Interviewer: The target is YukD, a type VII secretion system protein from Paenibacillus, and the binder is a 92-residue miniprotein.

Target sequence: MNYTVVTVIAMPSGKEFDLELPSDLPLQQLSPALLASVGDEIPEEAEPALRLSVSEYGLSWSDIDPGLTLQEAGVVDGMFMRVERV

Starting binder: NLLPPGSVYILFPAVPSKKFRGERPEFLKEYAKLSEEQREDFREVAYLVYEGEDPKEEVEKFIEKNKNDPEAVELVKKYLDLAERIAEDEAQ

This is the structural model for those sequences.
């Protein structure tokens, strides 16, 4: 299986989106689809730059390299991810 | 699949507050246990809900196809209940 289900928090709005994300692709490669899913904007770039952090319970956050996959970053089903376009 | 490989799939409409934080993560963990075929079928229901369309026909198809899997049947019912409560909260 190649998907992880996560709650994505779009920053700075704080809106929460419950999404199924490909877990074996680099997060930077997902950036246009991810931004389209959590916002109204059509990305200008093929891979808009992102700032990403993850949390197991929504309390303590660790930044992650967008060059990693969700699998490589150790993100499991039910975790939280904050996403901000830079 | 309704979308190309590598697509992002939306399960619930946007939640503008931290509401339902206990229920949504637990739902996600249960959803993750579905087979790929079950998730493909479930995504049809979720898409209609996300678009504001009536999911009744697709829900009935899902239940009939999965009648021998009571956990999957319960999950689609939990989904509809939670999605309805999220939508009602947003309307206030």
């Amino acid at each position: 299986m190649n998907y992880t289900v996560v709650t994505v928090i779009a920053m700075p709005s704080g809106k929460e989106f419950d999404l199924e994300l490909p877990s074996d692709l680099p997060l930077q490669q997902l950036s246009p689809a991810l931004l389209a899913s959590v916002g109204d904007e059509i990305p200008e770039e093929a891979e808009p730059a992102l700032r990403l952090s993850v949390s197991e319970y929504g309390l303590s956050w660790s930044d992650i390299d967008p060059g990693l996959t969700l699998q490589e970053a150790g993100v499991v089903d039910g975790m939280f991810m904050r996403v901000e376009r830079v | 699949n309704l979308l190309p490989p590598g697509s992002v799939y939306i399960l619930f409409p946007a939640v503008p507050s931290k509401k339902f934080r206990g229920e949504r993560p637990e739902f996600l963990k249960e959803y993750a246990k579905l087979s790929e075929e079950q998730r493909e079928d479930f995504r049809e229901v979720a898409y209609l809900v996300y678009e504001g369309e009536d999911p009744k026909e697709e829900v009935e198809k899902f239940i009939e196809k999965n009648k021998n899997d009571p956990e999957a049947v319960e999950l689609v019912k939990k989904y509809l209940d939670l999605a309805e409560r999220i939508a009602e909260d947003e309307a206030q």

Where is the site?

Designer: It centers on a target strand carrying Glu16, Asp18, Leu19 and Glu20, beside a helix bearing Ala33 and Leu34. A binder loop runs along that strand, and two binder helices sit alongside. All structures and binding effects here come from computation, not measurement.

Interviewer: Each mutant is compared with the reference, the best design so far. What does R24S/R39Q do?

Designer: It underperforms badly in silico, with no reliable pose. The binder's Arg24 forms salt bridges with the target's Glu16 and Asp18, and its Arg39 with Glu20. Neutral replacements cannot supply that charge pairing.

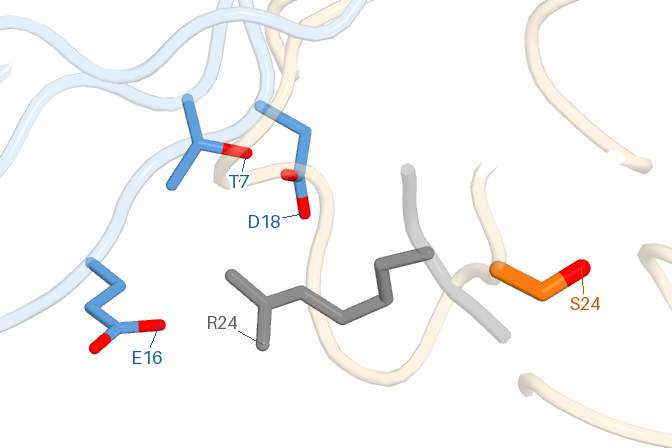
R24S laid onto the reference pose near Glu16 and Asp18, with the old side chain gray, the new one orange and target residues blue. Each close-up shows one of several predicted models, with close polar atoms joined by dashes; the text goes by what most predictions agree on, which may be fewer bonds.

Interviewer: And S7K/R43M?

Designer: It comes out far behind in the prediction, without a dependable placement. The binder's Ser7 only grazes the target, whereas Arg43 forms another salt bridge to the target's Glu20. Losing that is the likelier cause, though lysine's bulk could contribute.

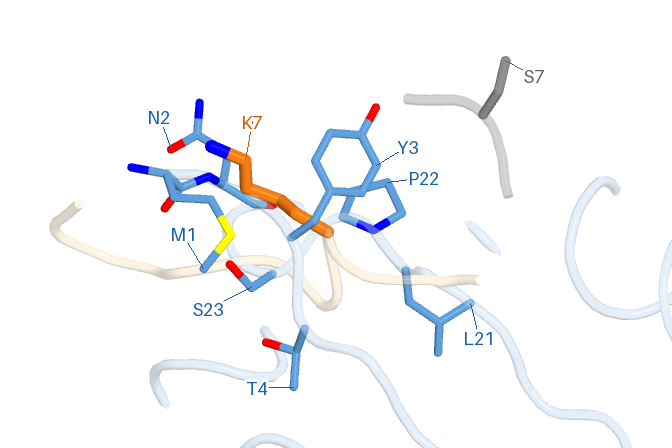
S7K laid onto the reference pose near the target's Tyr3, Leu21 and Pro22.

Interviewer: What about L11S/R39K?

Designer: It is expected to hurt greatly, and the pose becomes uncertain. The binder's Leu11 packs against the target's Asp18 and shares a backbone hydrogen bond with it. Serine offers less packing surface, and lysine, though positive, may not reproduce arginine's grip on the target's Glu20.

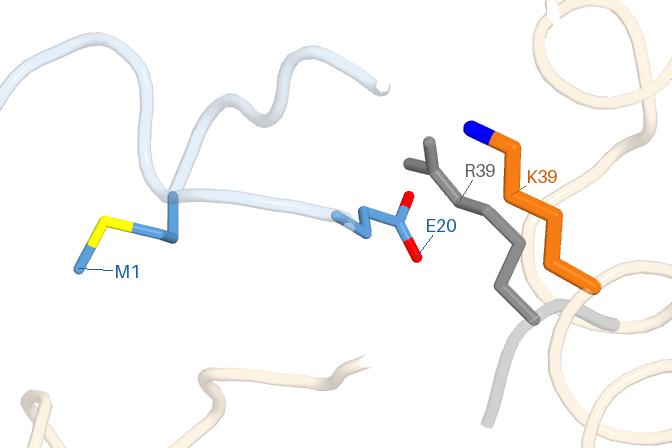
R39K near the target's Met1 and Glu20.

Interviewer: How does V8A/R24A fare?

Designer: It underperforms severely in silico, with no convincing pose. The binder's Val8 rests on the target's Leu19, Leu21 and Ala33. These alanines trim that hydrophobic contact and remove Arg24's salt bridges together, so either could be responsible.

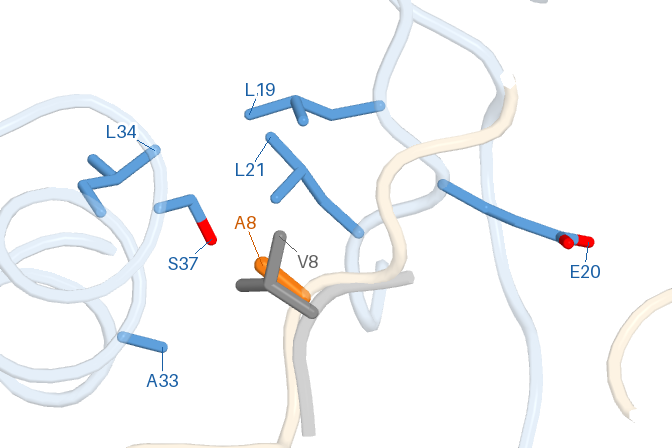
V8A near the target's Leu19, Leu21 and Ala33.

Interviewer: And S7G/V8I?

Designer: This mutant comes out ahead in the prediction and becomes the reference. Ile8 keeps valine's contacts and also reaches the target's Leu34, while Gly7 stays as peripheral as serine. The binder's Ser17 also picks up the target's Gly14. Fuller hydrophobic packing plausibly explains the gain, but neither mutation is isolated.

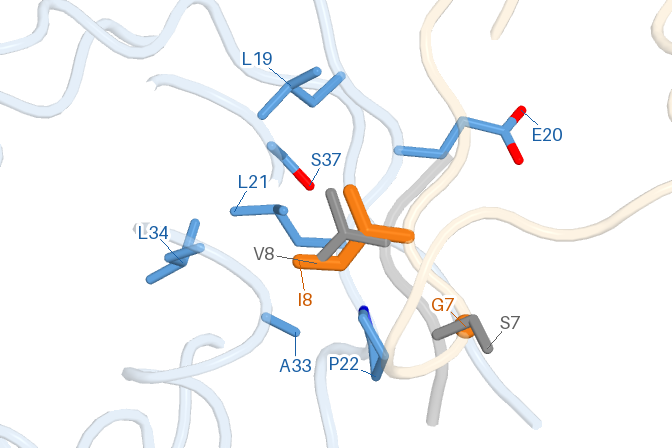
S7G/V8I near the target's Leu19, Leu21, Ala33 and Leu34.

Interviewer: What happens with R39E/R43K?

Designer: It is expected to hurt heavily, leaving no trustworthy pose. Both binder arginines pair with the target's Glu20. Glutamate would probably repel that residue, and lysine has fewer hydrogen-bonding options than arginine.

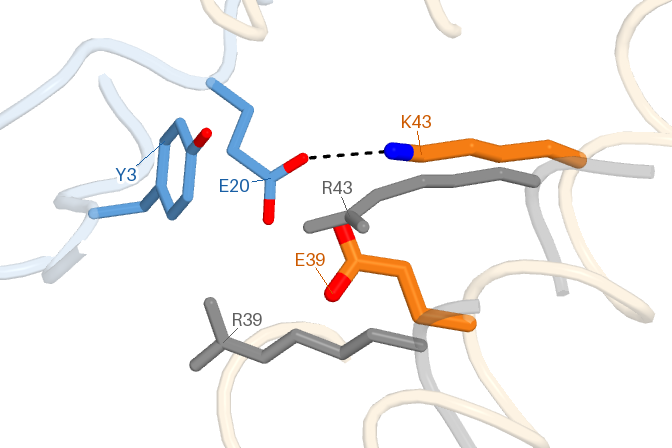
R39E/R43K near the target's Tyr3 and Glu20.

Interviewer: What about K18G/E36D?

Designer: It comes out about level in the prediction, so the reference stays. Binder residue 18 hydrogen-bonds to the target's Glu16 through its backbone, which glycine preserves. Binder residue 36 has no steady target contact in either form.

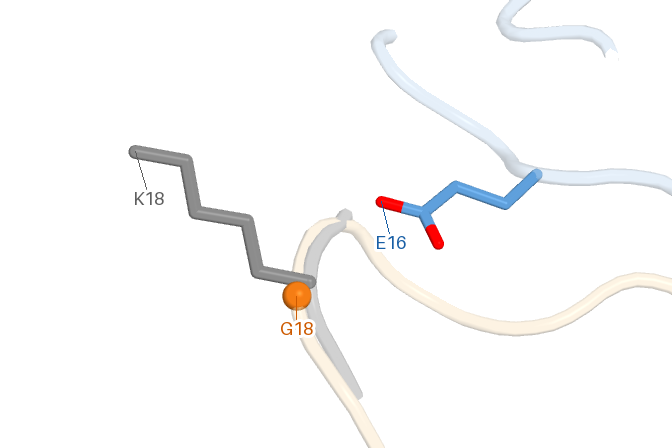
K18G near the target's Glu16.

Interviewer: And G6L/R21T?

Designer: It underperforms in silico. The binder's Arg21 has a salt bridge with the target's Glu16 and lies against Phe80, and threonine keeps neither, which may explain the drop. Leu6 loses glycine's glancing contacts, and the binder's Lys29 leaves the target's Gly78.

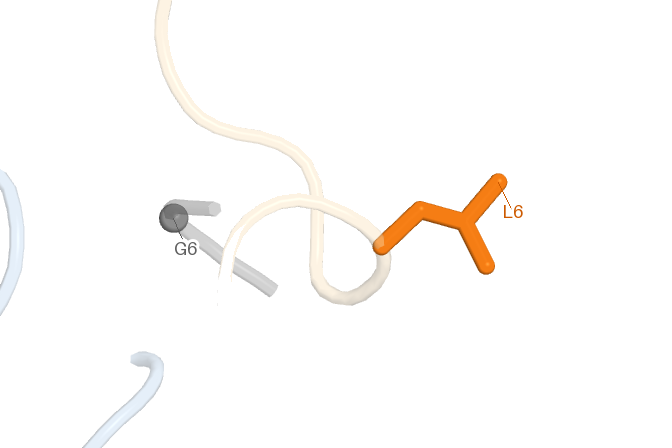
G6L with the old binder laid onto the new pose, and no target residue close enough to draw.

Interviewer: What does P5N/P16K do?

Designer: It is expected to help, and both mutations carry forward. Asn5 brushes the target's Ala33 as proline does, and Lys16 loses proline's faint contacts. The binder's Pro25 and Leu28 gain packing on the target's Gly78, while its Ser17 and Lys18 lose their holds on Gly14 and Glu16. These contacts don't clearly explain the gain.

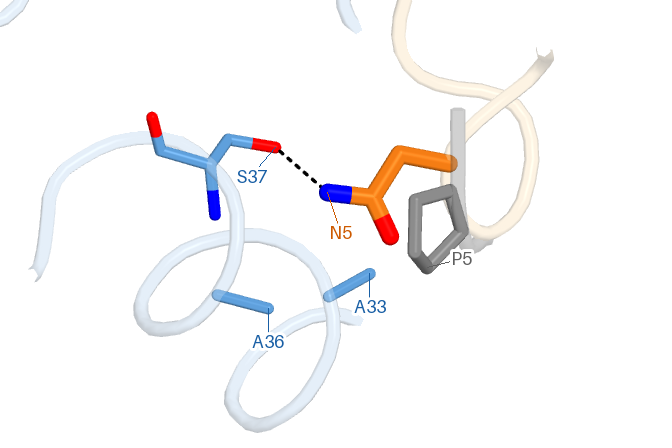
P5N near the target's Ala33, Ala36 and Ser37.

Interviewer: How about P13F/R24I?

Designer: It falls far behind in the prediction, with no credible placement. Isoleucine cannot replace Arg24's salt bridges to the target's Glu16 and Asp18. The binder's Pro13 scarcely meets the target, but phenylalanine might also reshape the loop.

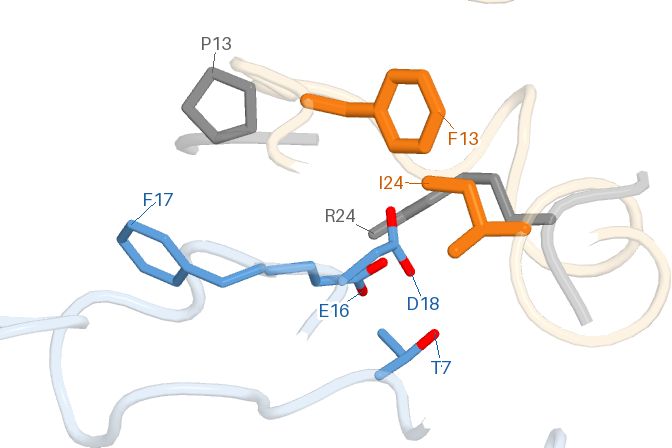
P13F/R24I laid onto the reference pose near the target's Glu16, Phe17 and Asp18.

Interviewer: And L11D/F12W?

Designer: It is expected to hurt a great deal, and no pose is reliable. Both original binder residues pack against the target's Asp18. Aspartate would bring like charges together there, and tryptophan may be too large.

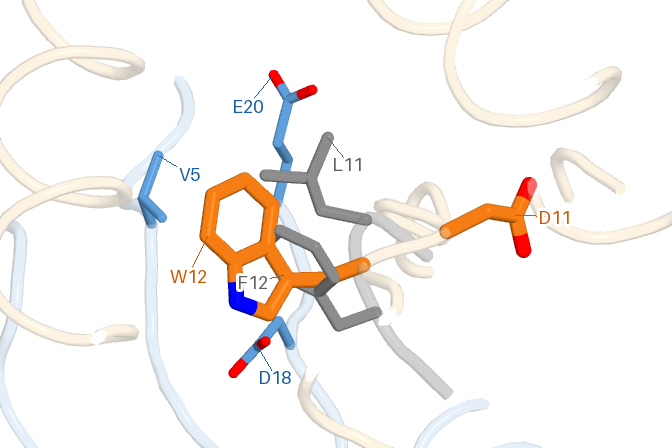
L11D/F12W near the target's Val5, Asp18 and Glu20.

Interviewer: What about Y9F/R24Q?

Designer: In silico it underperforms by a wide margin, with its placement unresolved. The binder's Tyr9 lies against the target's Tyr3 and Glu20, and phenylalanine retains the ring. That makes Arg24's lost charge the stronger suspect, though the missing hydroxyl could matter.

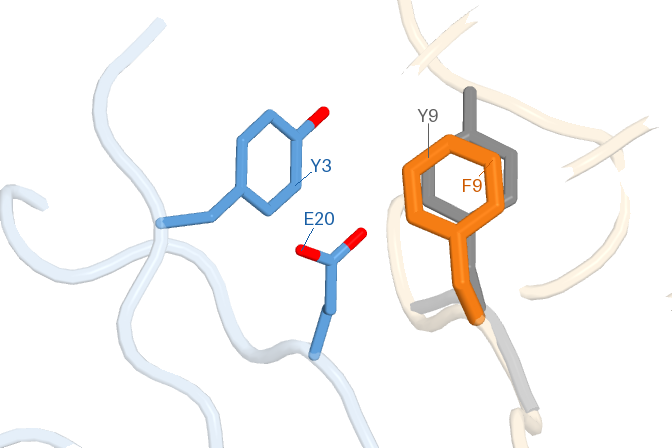
Y9F near the target's Tyr3 and Glu20.

Interviewer: And Y9D/R43I?

Designer: It comes out far behind in the prediction. Asp9 keeps the backbone hydrogen bond to the target's Glu20, but gives up the ring's packing and puts negative charge nearby. Ile43 loses the salt bridge, and the binder's Tyr31 also lets go of Glu20. That acid seemingly loses much of its support.

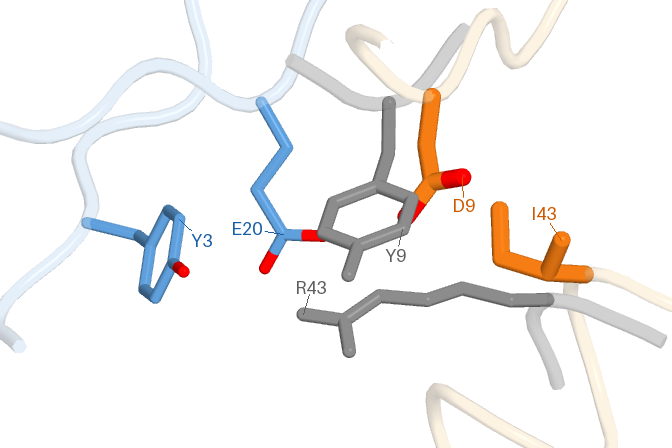
Y9D/R43I near the target's Tyr3 and Glu20.

Interviewer: What happens with S17P/L28A?

Designer: It outperforms the reference in silico and replaces it. Pro17 packs on the target's Gly14, where serine only skims Glu16. Of leucine's target partners, Val5, Val6, Asp18 and Gly78, Ala28 keeps just Val5, and the binder's Lys29 leaves Gly78. However, the binder's Val15, Lys18 and Arg24 all gain contacts with the target's Glu16. Perhaps a stiffer loop and a smaller helix residue permit closer seating.

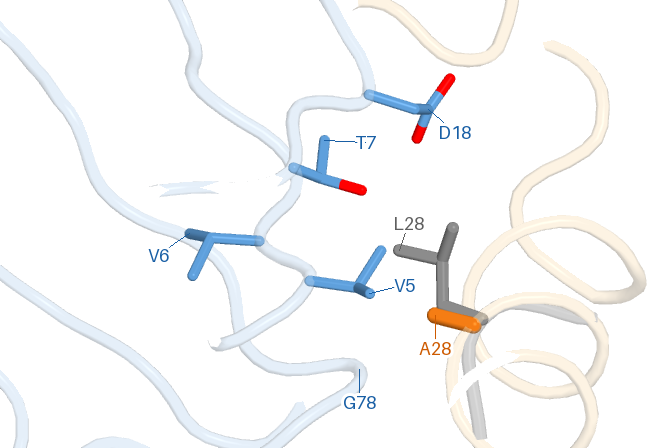
L28A near the target's Val5, Val6, Asp18 and Gly78.

Interviewer: How does V15E/P25V fare?

Designer: It is expected to hurt substantially. Binder residue 15 trades its backbone bond and packing with the target's Glu16 for contact with Lys15. Val25 keeps the target's Phe80 but loses Gly78. The binder's Phe12 and Ala14 gain backbone bonds, but Ala14 leaves the target's Phe17 and the binder's Glu90 loses its salt bridge to Lys15. The added acid may be disturbing the loop's alignment.

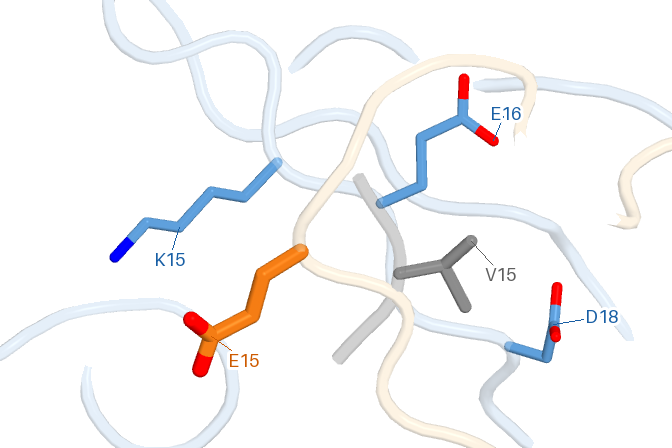
V15E near the target's Lys15, Glu16 and Asp18.

Interviewer: And E53V/R85K?

Designer: It performs about the same in silico and isn't kept. Neither binder position steadily contacts the target, before or after.

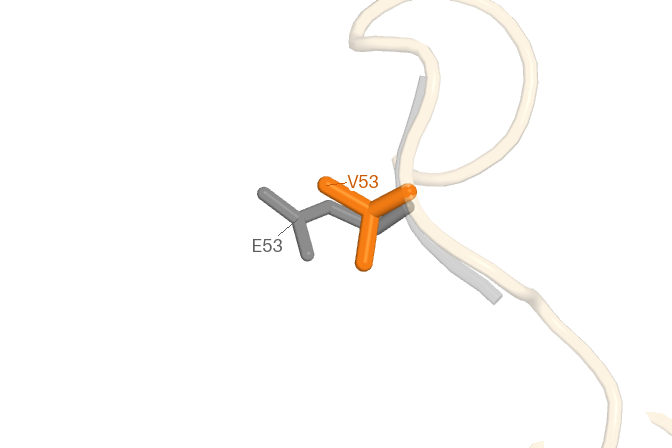
E53V, with no target residue close enough to draw.

Interviewer: Which design is best overall?

Designer: The one carrying P5N/S7G/V8I/P16K/S17P/L28A, which comes out far ahead of the start in the prediction, with a confidently modelled interface.

Final binder: NLLPNGGIYILFPAVKPKKFRGERPEFAKEYAKLSEEQREDFREVAYLVYEGEDPKEEVEKFIEKNKNDPEAVELVKKYLDLAERIAEDEAQ

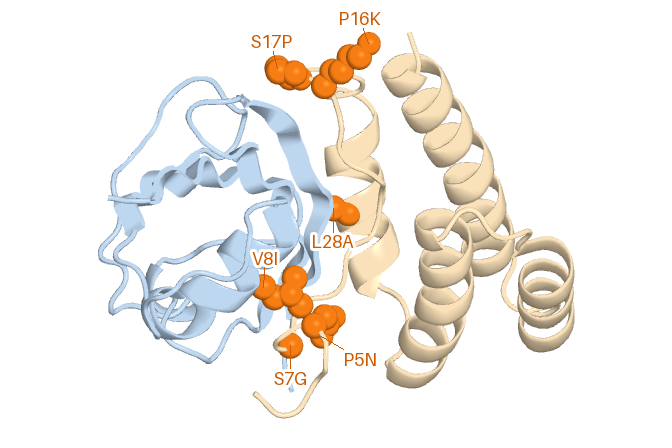
The final complex, target pale blue and binder pale orange, with side chains that differ from the start as orange spheres.

Interviewer: What does this target want from a binder?

Designer: The predictions favor arginines facing its acidic strand: binder positions 21 and 24 at Glu16, 24 also at Asp18, and 39 and 43 at Glu20. They favor a loop whose backbone pairs with that strand through Tyr9, Leu11 and Val15, with aromatic or hydrophobic side chains there and at Phe12. Isoleucine at binder position 8 suits the target's hydrophobic patch of Leu19, Leu21, Ala33 and Leu34, and proline at 17 works alongside a small residue at 28.

They disfavor replacing those arginines, shrinking the loop's hydrophobic residues, or placing acids at binder positions 9, 11, 15 or 39. Every mutation comes paired with another, so these single-position preferences remain inferences.